# Nanobody substitutions against a Verrucomicrobiales endonuclease

The target is an endonuclease from Verrucomicrobiales: MLTPTDIAEYGERHVEKWLIEHGYRCYHHKQLHGSKDLEARSDENNLLIHVSASLEPRHAPDLTQTDHDSVCARAMMLGFDPWMAQVQVDRHGDLFGEIEWKKLK

The starting nanobody, numbered sequentially along the chain, is: QVQLVESGGGLVQAGGSLRLSCAASGSISGFNVMGWYRQAPGKQRELVATITSAGQTYYADSVKGRFTISRDNAKNTVYLQMNSLKPEDTAVYYCRHTQLSEDGFKDYWGQGTQVTVSS

Folding the sequences together gives this model.
Amino acid sequence: MLTPTDIAEYGERHVEKWLIEHGYRCYHHKQLHGSKDLEARSDENNLLIHVSASLEPRHAPDLTQTDHDSVCARAMMLGFDPWMAQVQVDRHGDLFGEIEWKKLK
Amino acid sequence: QVQLVESGGGLVQAGGSLRLSCAASGSISGFNVMGWYRQAPGKQRELVATITSAGQTYYADSVKGRFTISRDNAKNTVYLQMNSLKPEDTAVYYCRHTQLSEDGFKDYWGQGTQVTVSS
Repeated sequence: MLTPTDIAEYGERHVEKWLIEHGYRCYHHKQLHGSKDLEARSDENNLLIHVSASLEPRHAPDLTQTDHDSVCARAMMLGFDPWMAQVQVDRHGDLFGEIEWKKLK
Repeated sequence: QVQLVESGGGLVQAGGSLRLSCAASGSISGFNVMGWYRQAPGKQRELVATITSAGQTYYADSVKGRFTISRDNAKNTVYLQMNSLKPEDTAVYYCRHTQLSEDGFKDYWGQGTQVTVSS
């Protein structure tokens, strides 16, 4: 029922909702080929977030080294903190469990 | 290592007011968000309001204009002033503290305080 594109979109929506509820303003930062990085800005800090999503019970994939390095380089250029958010959704696109946050280095 | 203690719940008539408090203790530093969530019988837990360490607030649509969240950073305490209460506001109210740390965001929850609004 859910396509891989649907899963990614639901995951991104859940991360955006979490960020807004935690005091961030969110902006999508898209590159050629549909990068899924989010910019989250607050009065105290700014985050660049790579969203990785999966259908439960599969764990959301970790970043490849190439994607990790790309996110970190872009965060450095912006002066943002680089993060990954790993999200599981159920068959209806609802959040399964909690978003797993990982700071990138 | 954050502990949360809620207080101020109770029984009140529709149209009345209550003020909830949540005192946080433990290792609290840097960016953090405190807030209130509620859960009515048979329903999912839902956001009510949040406030960041810098004082930025967010409210669920169902409570805007009626509820006010505030915090006292010196006491690490968050308050929820609930005015114009409706029977639909009846729920257990939970305090949540989300702390930014080196290895992620850490969530802490209080034990909950019952709010009952009679018609």

All structures and binding effects here are model predictions, and experiments might show something different.

## Hydroxyl groups and rings in the CDRs

What does S53V+T98I, in CDR2 and CDR3, do to the starting design? It is predicted to impair binding severely, leaving no reliable pose. Binder Ser53 hydrogen-bonds to target Glu44, while binder Thr98 packs against target Trp18 and His22 and hydrogen-bonds to the histidine. Both replacements lack a hydroxyl, so either lost bond could be responsible.

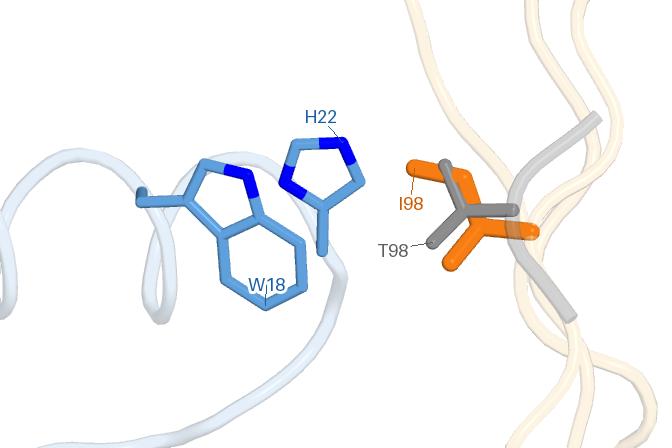
T98I beside target Trp18 and His22, with the old side chain gray, the new one orange and target residues blue. Here and below, any dashes link polar atoms that lie close in one sampled model; the description keeps to bonds found in a majority of the models.

How does F31Y+E102D, in CDR1 and CDR3, fare? Predicted binding is improved, and this design becomes the template, the running best on which later rounds build. Binder Tyr31 keeps the phenylalanine's packing on target Tyr24 and Glu44, reaches Asn45, and hydrogen-bonds to the His22 backbone. Position 102 only grazes target Lys103 either way, so the tyrosine is the likelier contributor.

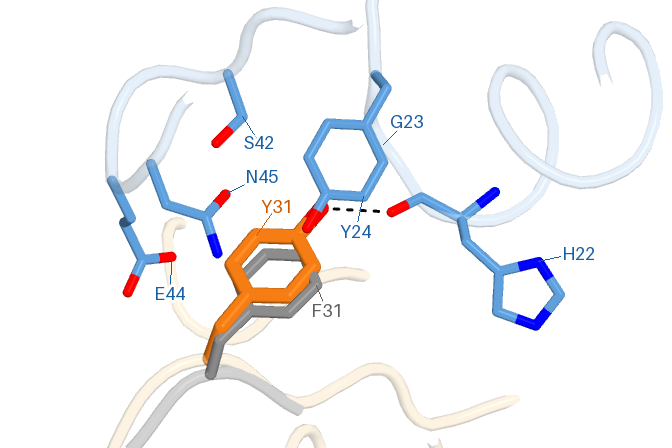
F31Y with target His22, Tyr24, Glu44 and Asn45.

What follows from Y58V in CDR2? Predicted binding is essentially unchanged, and the template stays. Binder Tyr58 rests against target Ile20 and Glu21, whereas the smaller valine just brushes Ile20. A new hydrogen bond from the binder's framework Tyr37 to target Glu21 may compensate.

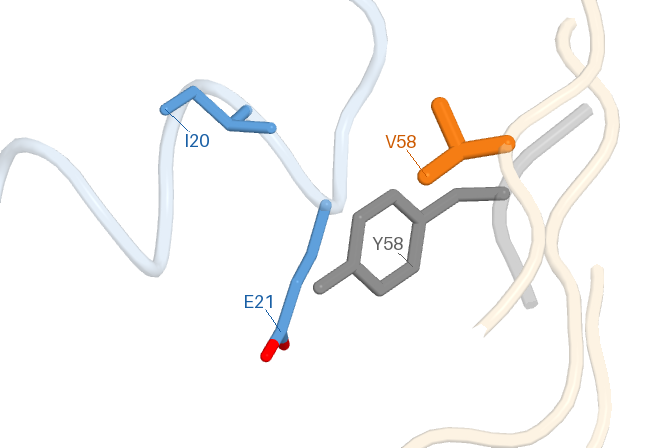
Y58V with target Ile20 and Glu21.

And Y31R+Y58G? This pair is computed to be highly unfavorable, and the binder cannot be placed with confidence. It removes the rings that meet the target around Tyr24 and Ile20, perhaps weakening both patches at once.

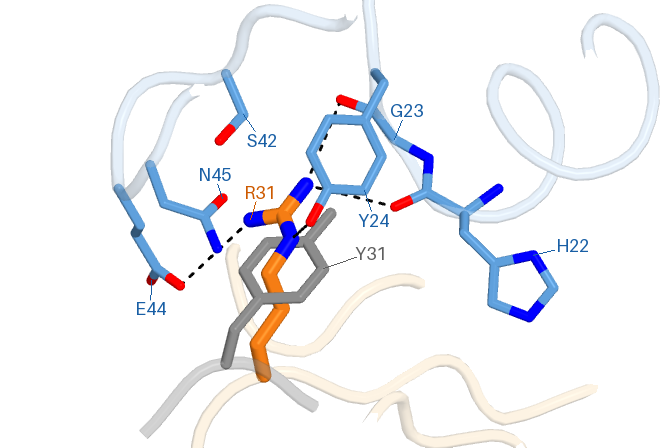
Y31R with target His22, Tyr24 and Glu44.

What if the arginine has a CDR3 partner, in Y31R+G104R? Predicted binding is reduced. Binder Arg31 keeps the bond to the target's His22 backbone and forms a salt bridge with Glu44, but packing on Asn45 goes, as does binder Ala54's backbone bond to Glu44. Binder Arg104, like the glycine, hardly meets target Trp83 and Trp101. Evidently, a new salt bridge does not guarantee a net gain.

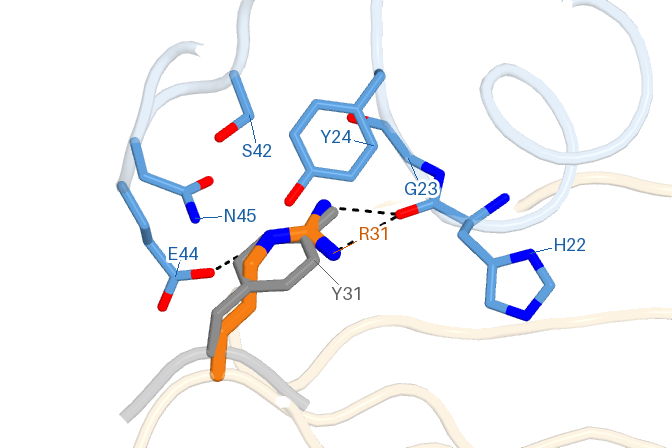
Y31R near target His22, Glu44 and Asn45.

Where does Y31K+F105W lead? It is predicted to destabilize the complex greatly, and no dependable pose emerges. Flexible lysine replaces the binder's Tyr31 ring, while tryptophan enlarges binder Phe105, which sits against target Trp18, Trp83 and Trp101. This round alone cannot assign the blame.

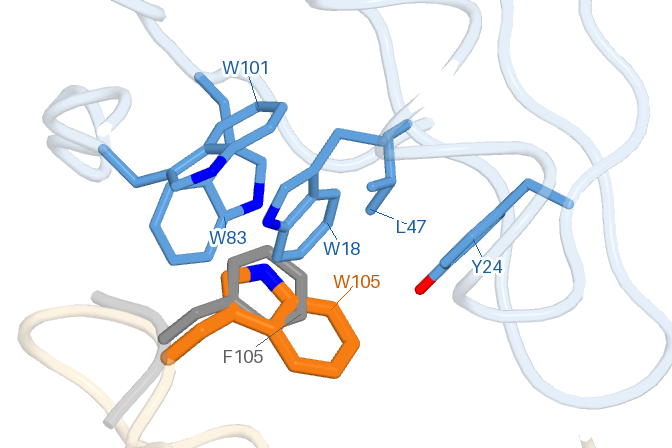
F105W among target Trp18, Trp83 and Trp101.

## Around the target's tryptophans and Glu21–Arg25

What is the effect of Q56R+G104T, in CDR2 and CDR3? The pair is computed to be favorable and enters the template. Binder Thr104 hydrogen-bonds to the backbone of target Trp101, which glycine only skimmed, and binder Asp103 gains a backbone-to-backbone bond with target Lys103.

These bonds may outweigh the apparent costs. Binder Arg56 brings positive charge close to target Arg25, where glutamine made only a glancing contact. Binder Ser53 and Ala54 also lose their bonds to target Glu44, and binder Tyr31 leaves target Asn45. Neither substitution is tested alone.

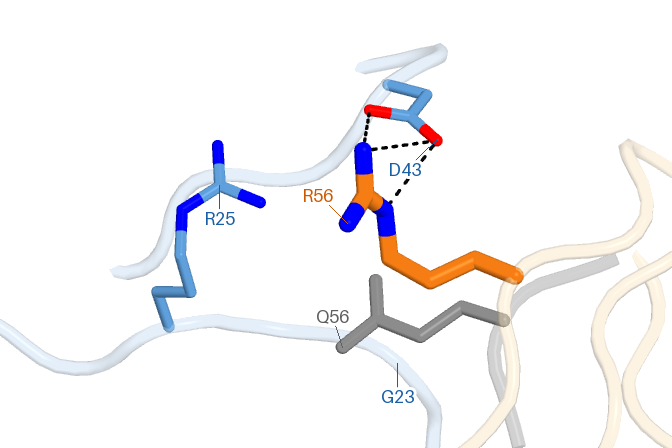
Q56R with target Gly23, Arg25 and Asp43.

How does L100Q in CDR3 compare? It is predicted to improve binding and is carried forward. Binder Gln100 packs on target Trp83 as leucine does, and its amide adds a hydrogen bond to target Asn45. This spot seems to suit a side chain with a nonpolar stem and a polar tip.

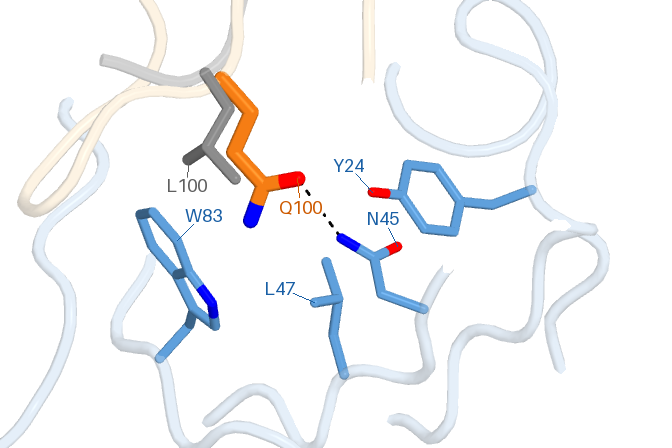
L100Q with target Asn45 and Trp83.

What happens with T50H+Q100Y, in CDR2 and CDR3? Predicted binding is sharply reduced, with no trustworthy pose. Binder Thr50 packs on target Glu21 and hydrogen-bonds to its backbone, and binder Gln100 bonds to target Asn45. Rigid rings may crowd these sites or misplace the polar groups, though either substitution could dominate.

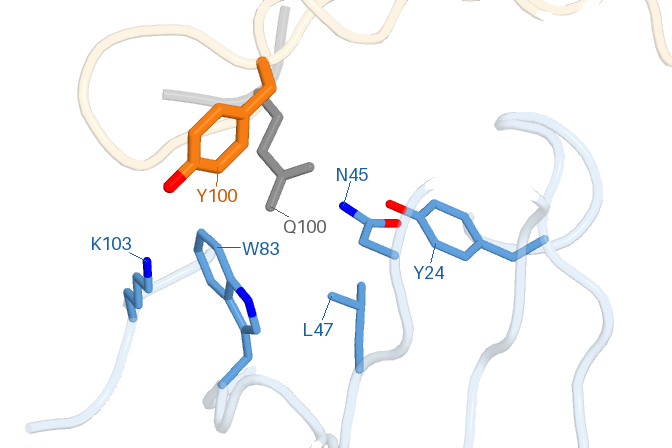
Q100Y with target Tyr24, Asn45 and Trp83.

What does F105W do by itself? Predicted binding stays about level, so the template keeps phenylalanine. Binder Trp105 retains the packing on target Trp18, Trp83 and Trp101 and adds Tyr24, with no clear benefit. This points toward Lys31 as the trouble in Y31K+F105W, although the template has changed since.

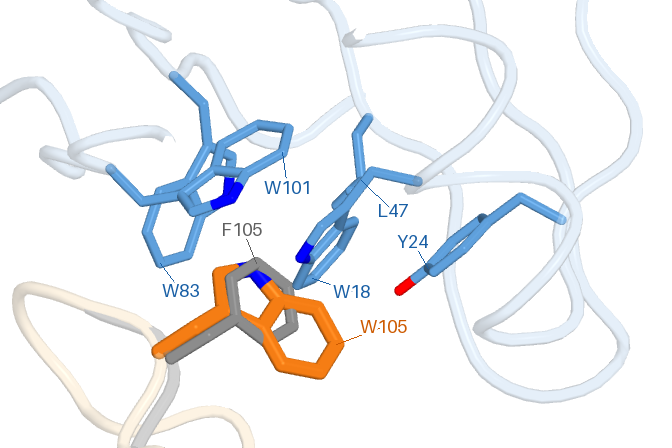
F105W with target Trp18, Tyr24, Trp83 and Trp101.

And F105M at the same position? It is predicted to impair binding. Methionine touches the same target tryptophans, and binder Gln100 even gains a hydrogen bond to target Tyr24. Since phenylalanine and tryptophan both do better, a flat aromatic ring probably fits this cluster more snugly than a flexible chain.

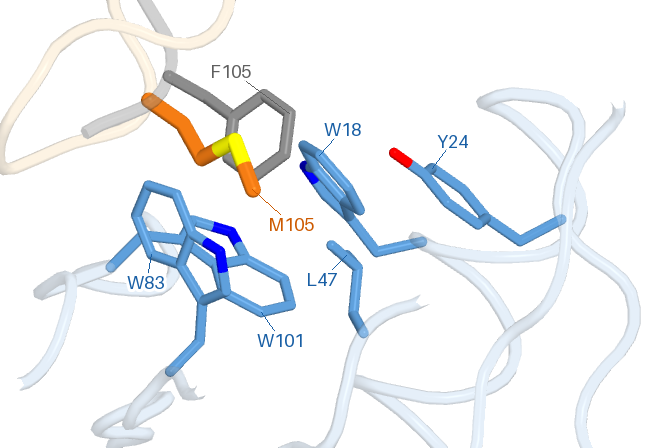
F105M among target Trp18, Trp83 and Trp101.

## The target's Glu44 loop and Lys103

What comes of S53N+A54G in CDR2? The pair is predicted to stabilize the complex and joins the template. Binder Ser53 by now scarcely reaches target Glu44, and the longer asparagine restores a hydrogen bond there. Binder Gly54 gives up alanine's faint contact with target Asp43 and may help the loop turn, but the two effects cannot be separated.

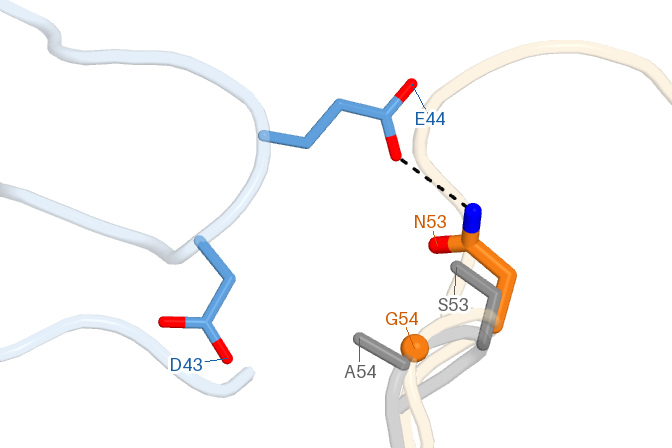
S53N+A54G with target Asp43 and Glu44.

How does CDR3 respond to D102Y+D103F? Predicted binding is reduced. Binder position 102 still only grazes target Lys103, and position 103 keeps its backbone bond to that lysine. The contacts do not explain the decline, though removing negative charge near a lysine may contribute.

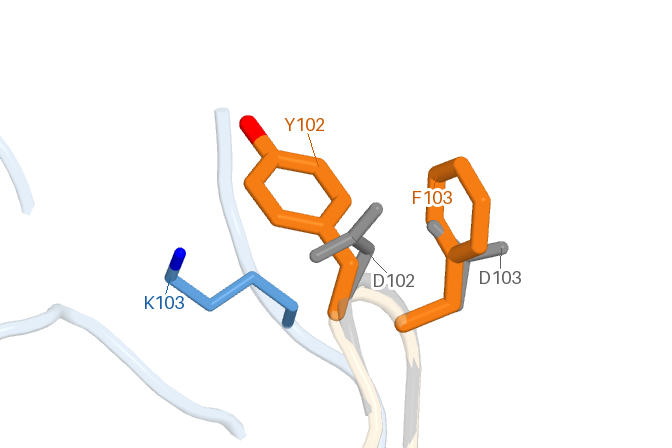
D102Y+D103F beside target Lys103.

What about D102G alone? It is computed to be unfavorable. The binder loses its light touch on target Lys103 at this position, and binder Gln100 loses its bond to target Asn45. Binder Tyr37 and Thr50 gain contacts with target Glu21, and binder Asp103 packs on target Lys103, yet these do not make up the difference. Asp102 may help through its charge or by shaping CDR3.

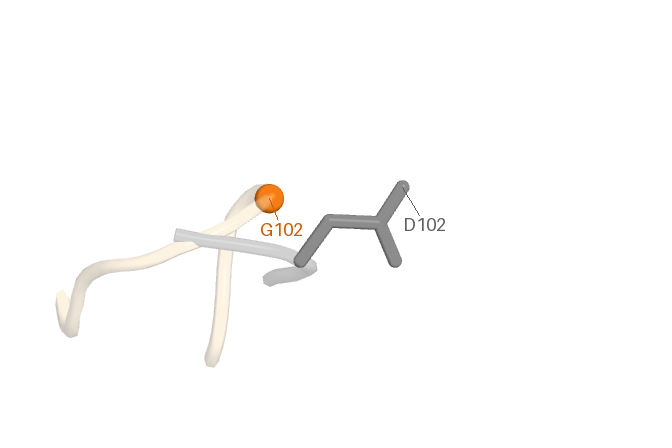
D102G, with no target residue close enough to be drawn.

What does Y31F+S101E, in CDR1 and CDR3, bring? It is predicted to destabilize the complex. Binder Phe31 still packs on target Tyr24 and Glu44, but lacks the tyrosine's bond to the His22 backbone and its contact with Ser42. Binder Glu101 loses serine's slight contact with target Trp83. Although binder Asp103 gains packing on target Lys103, the bonds from binder Asn53 and Gln100 to target Glu44 and Asn45 disappear. The result fits a useful hydroxyl at position 31 without isolating it.

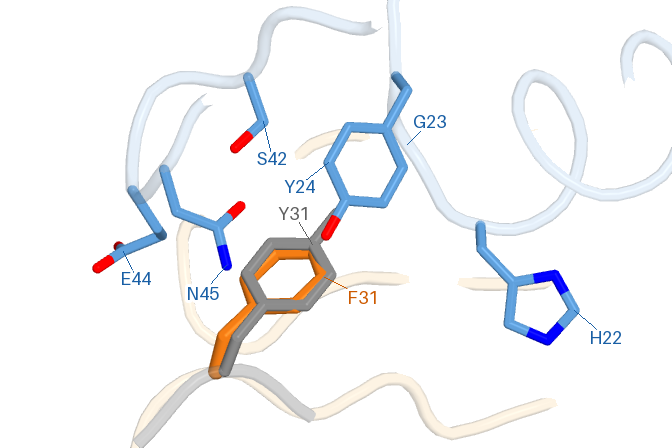
Y31F with target His22, Tyr24, Ser42 and Glu44.

And Y31M+D102F? Predicted binding is greatly reduced. Binder Met31 keeps packing on target Tyr24 and Glu44 but loses the His22 bond and the Ser42 contact. Binder Phe102 barely reaches target Lys103, and binder Gln100 again lets go of target Asn45. Both substitutions may contribute.

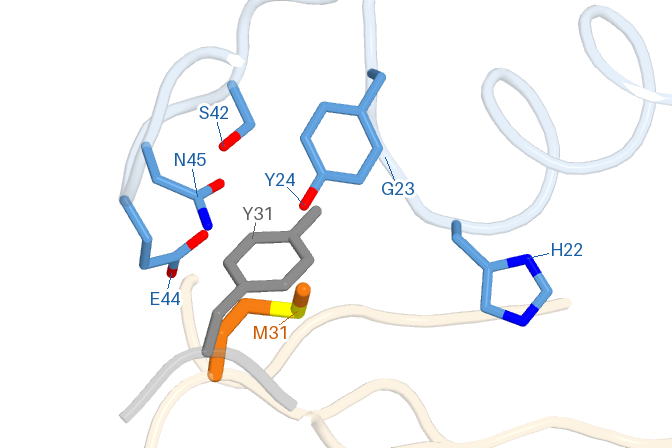
Y31M with target His22, Tyr24, Ser42 and Glu44.

## The interface as a whole

The best design carries F31Y+S53N+A54G+Q56R+L100Q+E102D+G104T. It has a confidently modelled interface and is predicted to bind far better than the starting nanobody.

Its sequence is: QVQLVESGGGLVQAGGSLRLSCAASGSISGYNVMGWYRQAPGKQRELVATITNGGRTYYADSVKGRFTISRDNAKNTVYLQMNSLKPEDTAVYYCRHTQQSDDTFKDYWGQGTQVTVSS

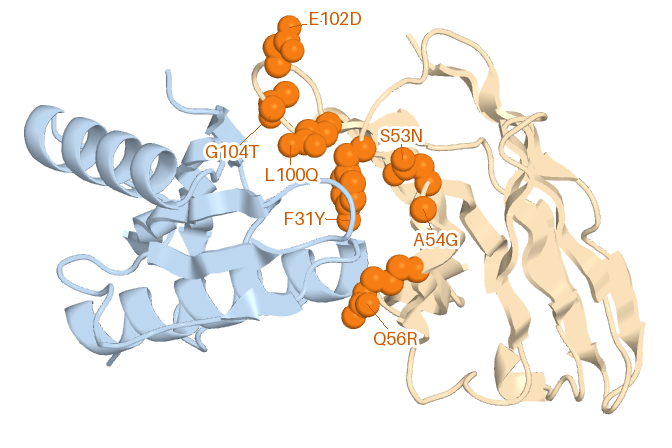
The final complex, with the target pale blue, the binder pale orange and side chains that differ from the start as orange spheres.

The predictions favor aromatic packing supported by well-placed hydrogen bonds. Binder position 105 calls for phenylalanine or tryptophan against target Trp18, Trp83 and Trp101. Position 31 does best with tyrosine, which combines packing on target Tyr24 and Glu44 with a bond to the His22 backbone. Glutamine at binder position 100 both covers target Trp83 and bonds to Asn45.

With less certainty, because they change only in pairs, the predictions favor small polar residues at other binder positions: Thr50 for the target's Glu21 backbone, Asn53 for Glu44, Thr98 for His22 and Thr104 for the Trp101 backbone. Binder Asp102 and Asp103 are worth keeping near target Lys103, while position 58 tolerates valine.

The models argue against methionine at binder position 105 and glycine at 102. They also disfavor the tested pairs that replace Tyr31, strip the hydroxyls from positions 53 and 98, or put rings at 50 and 100 or at 102 and 103. An added contact does not by itself improve predicted binding, especially when existing hydrogen bonds are lost along the way.